Fitting a helical minibinder to the strands of a DUF2591 protein

An exposed stretch of beta strands poses two chemical problems at once. Its aromatic and aliphatic side chains offer surface to bury, while its free backbone groups need hydrogen bond partners if they are to give up water. The site considered here, on a DUF2591 domain-containing protein from Paraburkholderia, combined strands and loops with a scattering of charges.

The target sequence was: MNVVELTGADLDYWVARAEGYDAEVIAMHGWRYCRIDVPYHGYQVYEPTQNEMLAARIMQKHFYTVGPAPLEDQNEHGGALRVWMAEAQMNPGFHGLCKADSPWVAICRLRVAEAFWGR

The 93-residue minibinder began as: SAFSSPEEREEHDRLLEEIFEKAKDKKDDPEVRAMISLLINAPSIAAELGLDSLEEFIEFALKLVDSNPRFAPFRKALEKHLEKARRLRREAQ

In silico complex, binder last:
């Protein structure tokens, strides 16, 4: 699994796995989305890469920091401010960071990296 | 919560499959994307609106189709699956 390349429903799926959900990716005719099966409540769509409230809850729960990436990362894109960075600073066993063009994707990539690399 | 019946979940999946097939070449169309988003998120939207069944959710979706002519292409599929959802409720009683 290459965390820096994860996007969309596949990233949503691995975040769900990291958070302990029973998850699956539904794929039909080129459409893809992640859903989780919540005991006693049934299926729910799980999209932390596109749902800022879910992404923020993950950041808060795991004490990540999120902000613009350093200027040198922005300069690789012609100086436009488009790159975000998420860092895990409070986990003594994992001090990683992930970047993306979205803060929500950066948070999600970091969550997956932390959950599956720190082992 | 809404759609807790296995039969309703299966019918919801069949509606999604039909809509995805119908829309497979139109992923860039905002109206197609809006309808797909509504249907994928149906259990959450139903719960938020106090709708307790797939039948009630499809009736809500058809009201949206009635109010927006750009959703007209989805009417036939929604009506087909509404009849199936109604049958499921009758058979459960």
């Amino acid at each position: 699994m290459n965390v820096v390349e994860l996007t969309g429903a596949d990233l949503d799926y691995w975040v769900a796995r990291a958070e302990g959900y029973d998850a699956e990716v539904i794929a039909m005719h080129g459409w893809r989305y992640c859903r989780i099966d919540v005991p006693y409540h049934g299926y729910q769509v799980y999209e932390p890469t596109q749902n800022e409230m879910l992404a923020a809850r993950i950041m808060q729960k795991h004490f990540y920091t999120v902000g613009p990436a350093p200027l040198e990362d922005q300069n690789e894109h012609g100086g436009a401010l488009r790159v975000w960075m998420a860092e895990a600073q409070m986990n003594p066993g994992f001090h990683g960071l992930c970047k993306a063009d979205s803060p929500w994707v950066a948070i999600c990539r970091l969550r997956v990296a932390e959950a599956f690399w720190g082992r | 919560s809404a759609f807790s019946s296995p039969e309703e979940r299966e019918e919801h999946d069949r509606l999604l499959e039909e809509i995805f097939e119908k829309a497979k070449d139109k992923k860039d169309d905002p109206e197609v994307r809006a309808m797909i988003s509504l249907l994928i998120n149906a259990p959450s939207i139903a719960a938020e609106l106090g709708l307790d069944s797939l039948e009630e959710f499809i009736e809500f979706a058809l009201k949206l189709v009635d109010s927006n002519p750009r959703f007209a292409p989805f009417r036939k599929a929604l009506e087909k699956h509404l009849e199936k959802a109604r049958r499921l409720r009758r058979e459960a009683q």

Every structure and binding effect described here was computed, and however plausible, none was measured. A script made each mutant from the best design so far, called the working design. At the outset, the calculation could not place the binder on the target with confidence.

Mutant 1. A47V enlarged an alanine in the binder's second helix, which had no assignable contacts. The calculation was essentially indifferent. The binder's placement stayed uncertain, and the mutation was set aside.

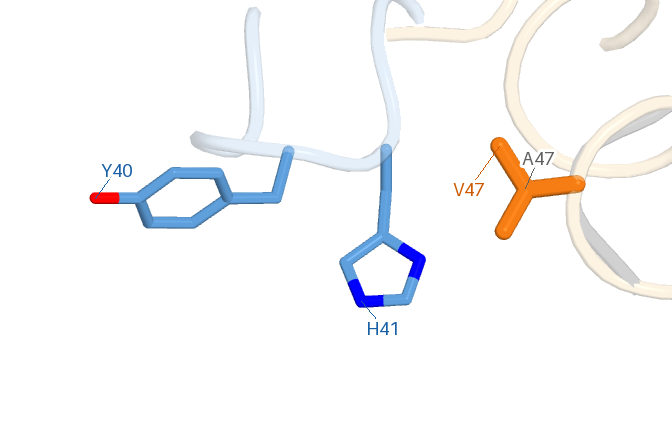
A47V beside target Y40 and H41, with the old side chain gray, the new one orange and target residues blue. Throughout, dashed lines are the polar contacts of just the one model drawn; the text goes by what most predictions agree on, which may be fewer bonds.

Mutant 2. R9N exchanged a first-helix arginine, also without a known partner, for a short, neutral amide. It was predicted to weaken binding. With no reliable complex for either sequence, the cause remained unclear.

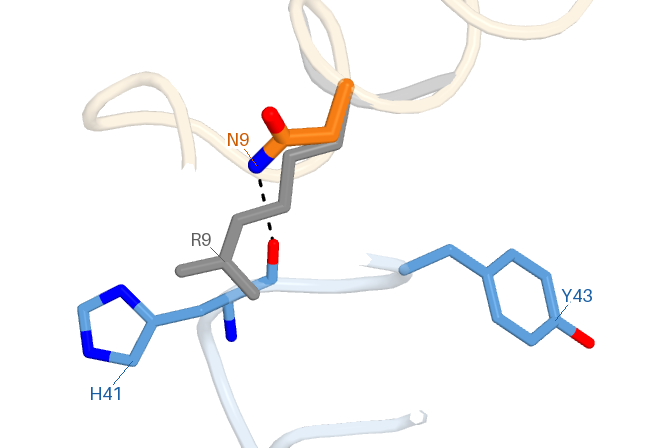
R9N with target H41 and Y43.

Mutant 3. A23V put a branched side chain on the first helix, where the alanine's contacts were likewise unknown. Predicted binding hardly moved, no definite interface emerged, and the alanine stayed.

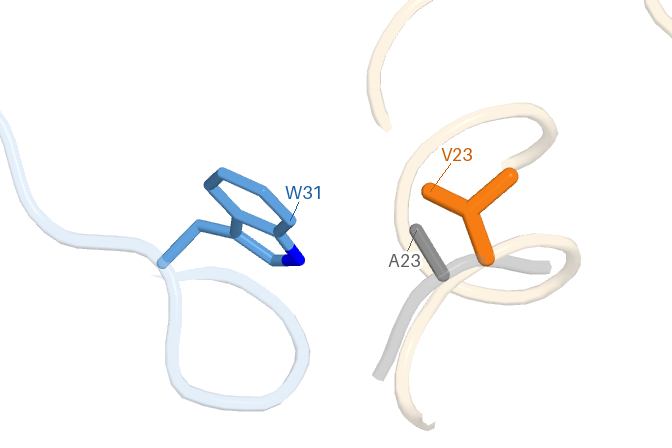
A23V near target W31.

Mutant 4. E17L/K27Y/I40L/P43A removed two charges, reshaped an aliphatic side chain and replaced a proline, none with established contacts. The calculation disfavored the set. The binder remained unplaced, and no single mutation could be blamed.

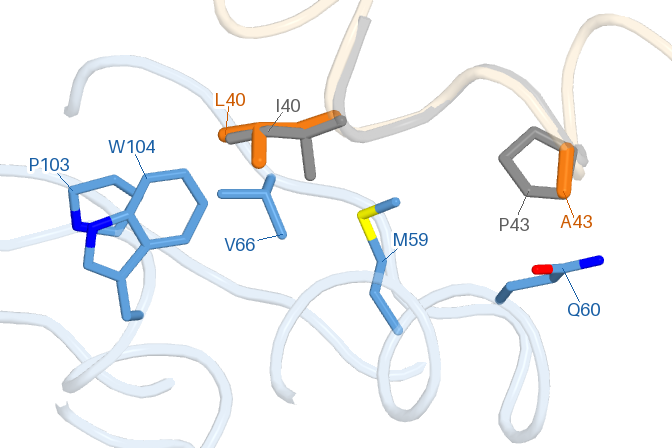
I40L and P43A with target M59, Q60, V66, P103 and W104.

Mutant 5. R9Y/E21K/K27F/V32I introduced two aromatic rings, reversed a charge and enlarged a valine, again at positions with no defined partners. Weaker binding was predicted, with no dependable structure to explain it.

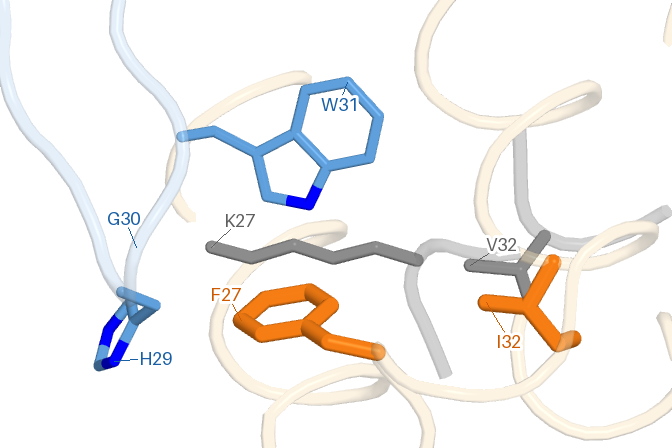
K27F and V32I near target H29, G30 and W31.

Mutant 6. K27W swapped a flexible loop lysine, its contacts still unresolved, for a bulky indole. This was disfavored. The binding geometry remained uncertain, and the starting sequence was still the working design.

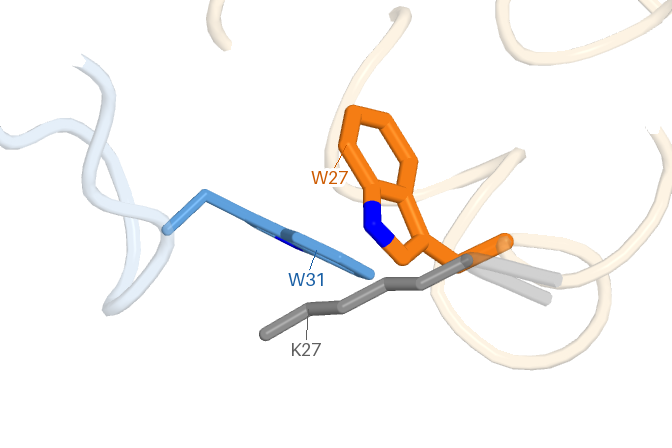
K27W beside target W31.

Mutant 7. V32M/N41S/A47V/N68E changed three second-helix residues and one loop residue of the unplaced binder. It was strongly favored and became the working design, now with a confident interface. Binder S41 lay against target Q44 and hydrogen bonded to the backbone of target V45. Binder V47 met target H41, M32 grazed target W31 and Y33, and E68 had no consistent partner. The short serine may have let the helix approach the strand, but its contribution was never isolated, and A47V alone had made little difference.

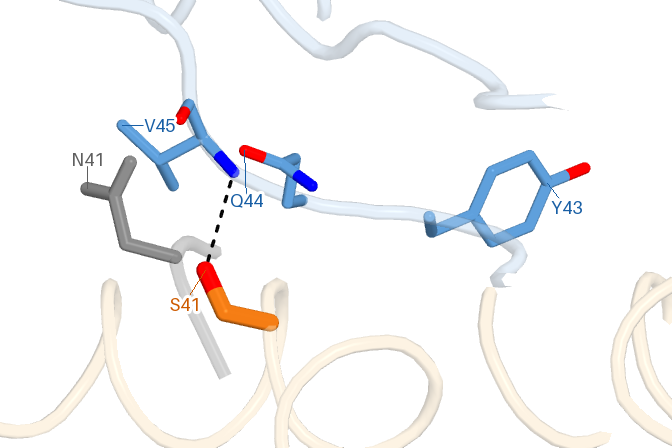
N41S with target Y43, Q44 and V45.

Mutant 8. R9I/E17Y/K24L/P43F altered four contacting residues. Binder R9 had formed a salt bridge with target D37 and both packed against and hydrogen bonded to target Y43, while E17, K24 and P43 had rested on target M28, H29 and G42, respectively. Predicted binding fell sharply, and the binder lost its defined position. Lost polar contacts or crowding by the new rings could each have contributed.

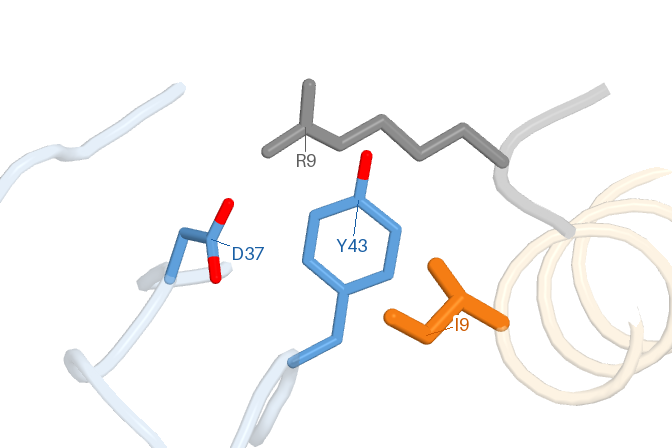
R9I with target D37 and Y43.

Mutant 9. L16G removed a first-helix side chain that had only brushed target R35. The calculation strongly disfavored it and gave no reliable complex. So light a contact hardly explained the loss. More likely, flexible glycine destabilized the helix or left a gap in the binder's own packing.

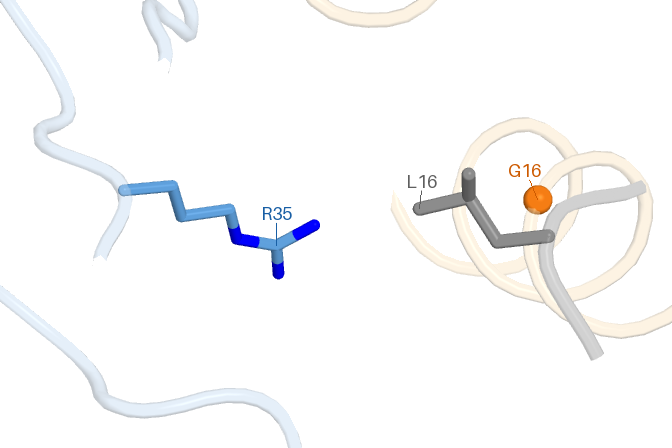
L16G near target R35.

Mutant 10. S44Q lengthened a serine that had hydrogen bonded to the backbone of target G42 and Y43, and had both bonded to and packed against target Q44. It was predicted to weaken binding. The glutamine kept that packing and a backbone-to-backbone bond with target Y43, but lost the other hydrogen bonds. Binder E48 also lost its bond to target Q44, although binder P43 gained contact with target Y43. Glutamine's polar end probably reached too far for partners so close.

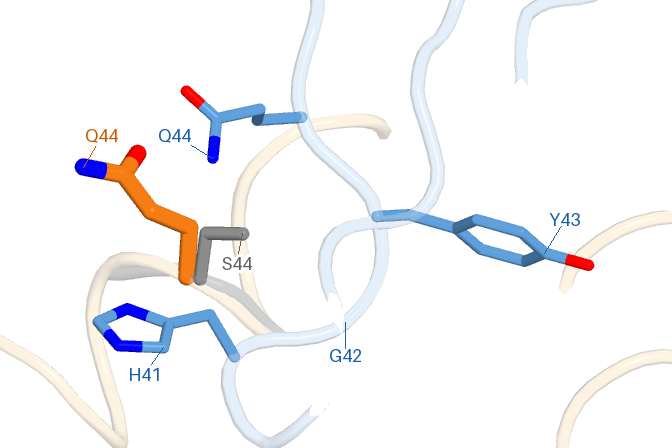
S44Q with target H41, G42, Y43 and Q44.

Mutant 11. K27Y replaced the loop lysine, which now lay against target G30 and W31. Much weaker binding was predicted, and the binder could no longer be placed reliably. Every mutant with an aromatic residue here had been disfavored, suggesting that a slender, flexible chain suited this position better than a ring.

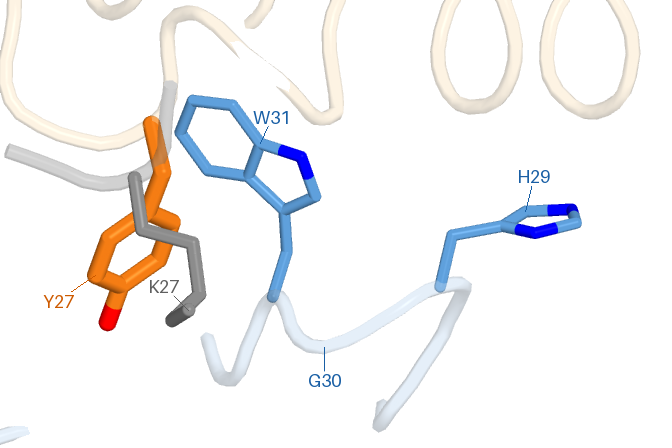
K27Y beside target H29, G30 and W31.

Mutant 12. S37W put a large ring where a second-helix serine had lightly touched target Y33 and V45. It was heavily disfavored. The tryptophan did pack against target V45, but binder R33 lost its hydrogen bonds to the target's R32 backbone and to Y33. The added bulk may have wedged the surfaces apart.

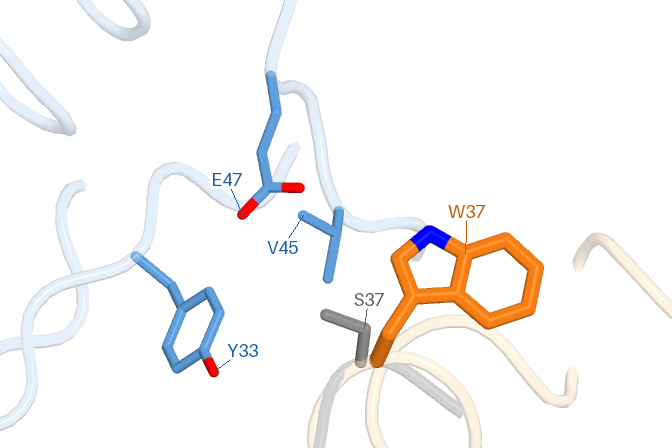
S37W with target Y33, V45 and E47.

Mutant 13. S44P replaced the serine bonded to target G42, Y43 and Q44. The calculation predicted a large loss of binding and found no trustworthy arrangement. Proline lacks both the hydroxyl and the backbone NH, which could explain why it fared worse than glutamine, with its surviving backbone bond.

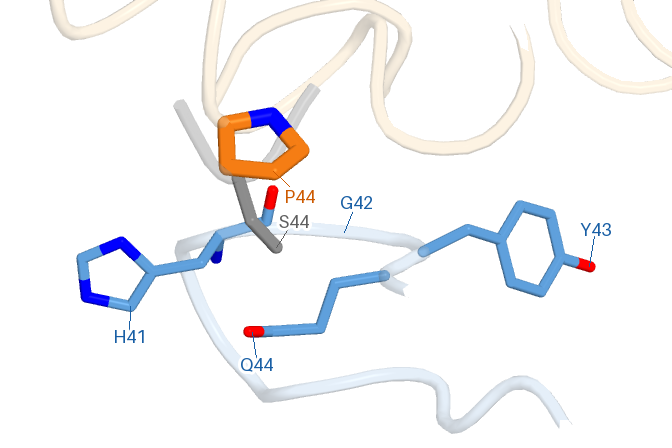
S44P with target H41, G42, Y43 and Q44.

Mutant 14. K26W changed a loop lysine that had made only glancing contact with target W31. It was strongly disfavored, and the interface became uncertain. The old contact offered little explanation, though the indole may have distorted the binder's loop.

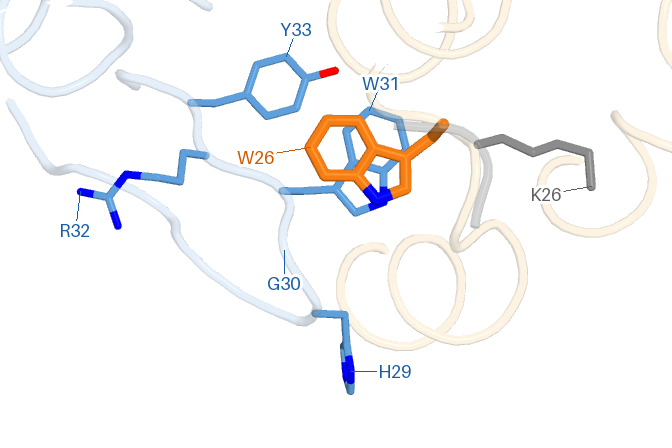
K26W alongside target residues H29 through Y33.

Mutant 15. K84R preserved the positive charge at a fourth-helix position with no persistent target contact. It was predicted to strengthen binding and joined the working design. The arginine had no steady partner on the target either. Elsewhere, binder A23 and P43 gained packing against target W31 and Y43, respectively, and binder S44 bonded to the backbone of target H41, while binder I40 and E48 lost contacts with target Q44. Any benefit was presumably indirect.

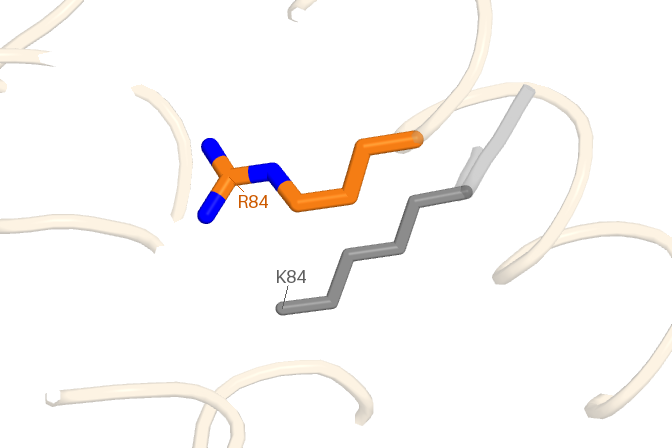
K84R, with no target residue close enough to be drawn.

Mutant 16. F74V shrank another fourth-helix residue that had no regular contact with the target. The calculation favored it, and it was carried forward. The valine also stayed out of the interface. Binder S37 gained packing against target V45, while binder R9 lost its salt bridge to target D37 and its contacts with target Y43. The helices may have settled differently, but these contacts alone did not explain the gain.

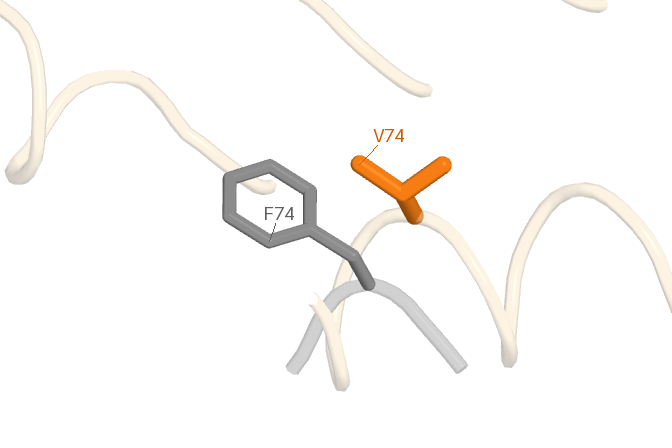
F74V, with no target residue within drawing range.

Mutant 17. P43V replaced a second-helix proline that had nestled against target G42 and Y43. Binding was predicted to weaken greatly. The valine retained only the G42 contact, and neighboring binder S44 lost its bond to the backbone of target G42 and its backbone-to-backbone bond with target Y43. Proline's rigid ring probably helped to position that serine, consistent with the disfavored combinations containing P43A and P43F.

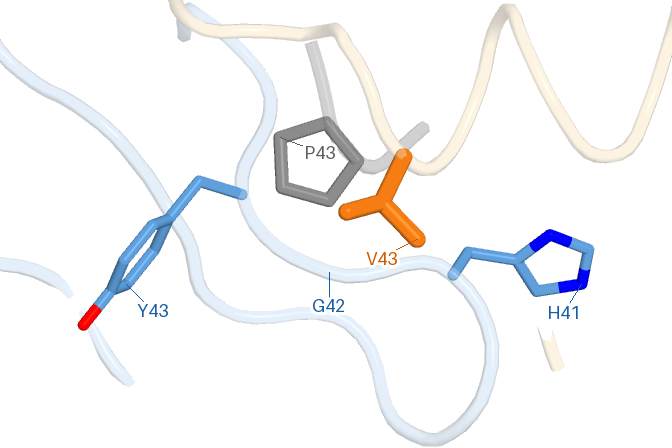
P43V with target H41, G42 and Y43.

Mutant 18. F20L/E21R/K24Y/K26L changed the first helix and the following loop. Binder F20 had spanned target I26, M28, H29, W31 and Y33, and E21 had leaned on target H29. Both lysines had skimmed target W31, with K24 also grazing H29. The set was strongly disfavored. Binder L20 kept its backbone bond to target W31 but packed against only M28 and W31. Binder R21 still met target H29, Y24 reached target G30, and L26 had no steady contact. Binder E17 gained contacts with target H29, but binder D13 lost its salt bridge to target R35, M32 its packing with target W31, and R33 its backbone bond to target Y33. Losing the broad phenyl ring was a plausible cause, although F20L was never tested alone.

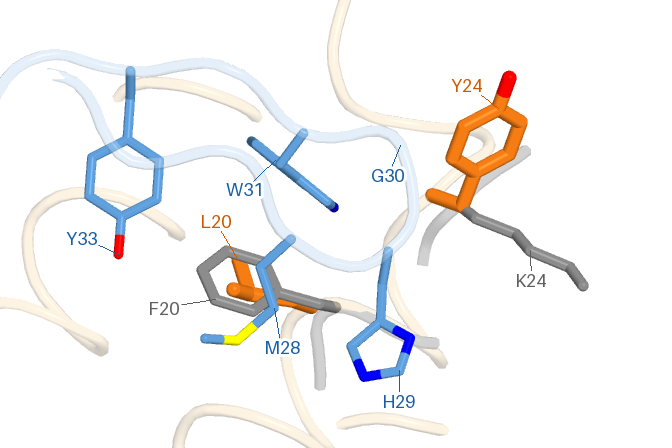
F20L and K24Y with target M28, H29, G30, W31 and Y33.

The best design was mutant 16, carrying V32M/N41S/A47V/N68E/F74V/K84R. It had a confidently modelled interface and was strongly favored over the start.

Its sequence was: SAFSSPEEREEHDRLLEEIFEKAKDKKDDPEMRAMISLLISAPSIAVELGLDSLEEFIEFALKLVDSEPRFAPVRKALEKHLERARRLRREAQ

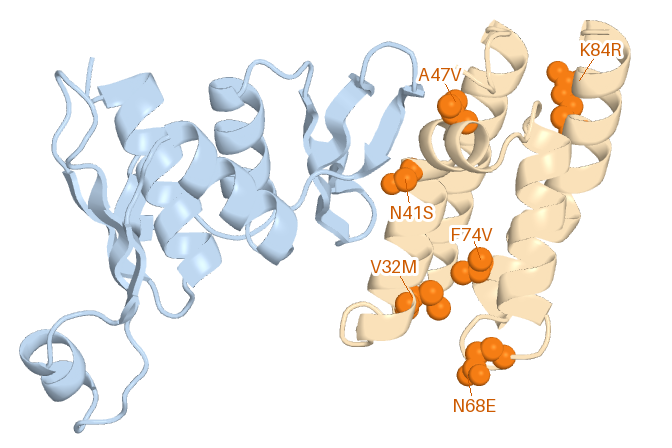
The final complex, with the target pale blue, the binder pale orange and side chains that differ from the start as orange spheres.

The predictions favored a binder that covered the target's hydrophobic patch and fitted closely against its backbone. Around target W31 and Y33, that meant a broad aromatic ring at binder F20, supported by nonpolar M32, I36 and I40 and a flexible K27. Along target H41 through V45, it meant small residues: serines at binder positions 41 and 44 for hydrogen bonds, a rigid P43, and compact S37 and V47 for packing. Salt bridges from binder D13 to target R35 and from binder R33 to target E47 completed the modelled interface, though several of these roles were never tested individually.

The calculation argued against large rings at binder positions 26, 27 and 37, glycine at 16, and the replacements tried for P43 and S44. It favored keeping the close-fitting residues small, with further predicted gains coming from V74 and R84, outside the interface.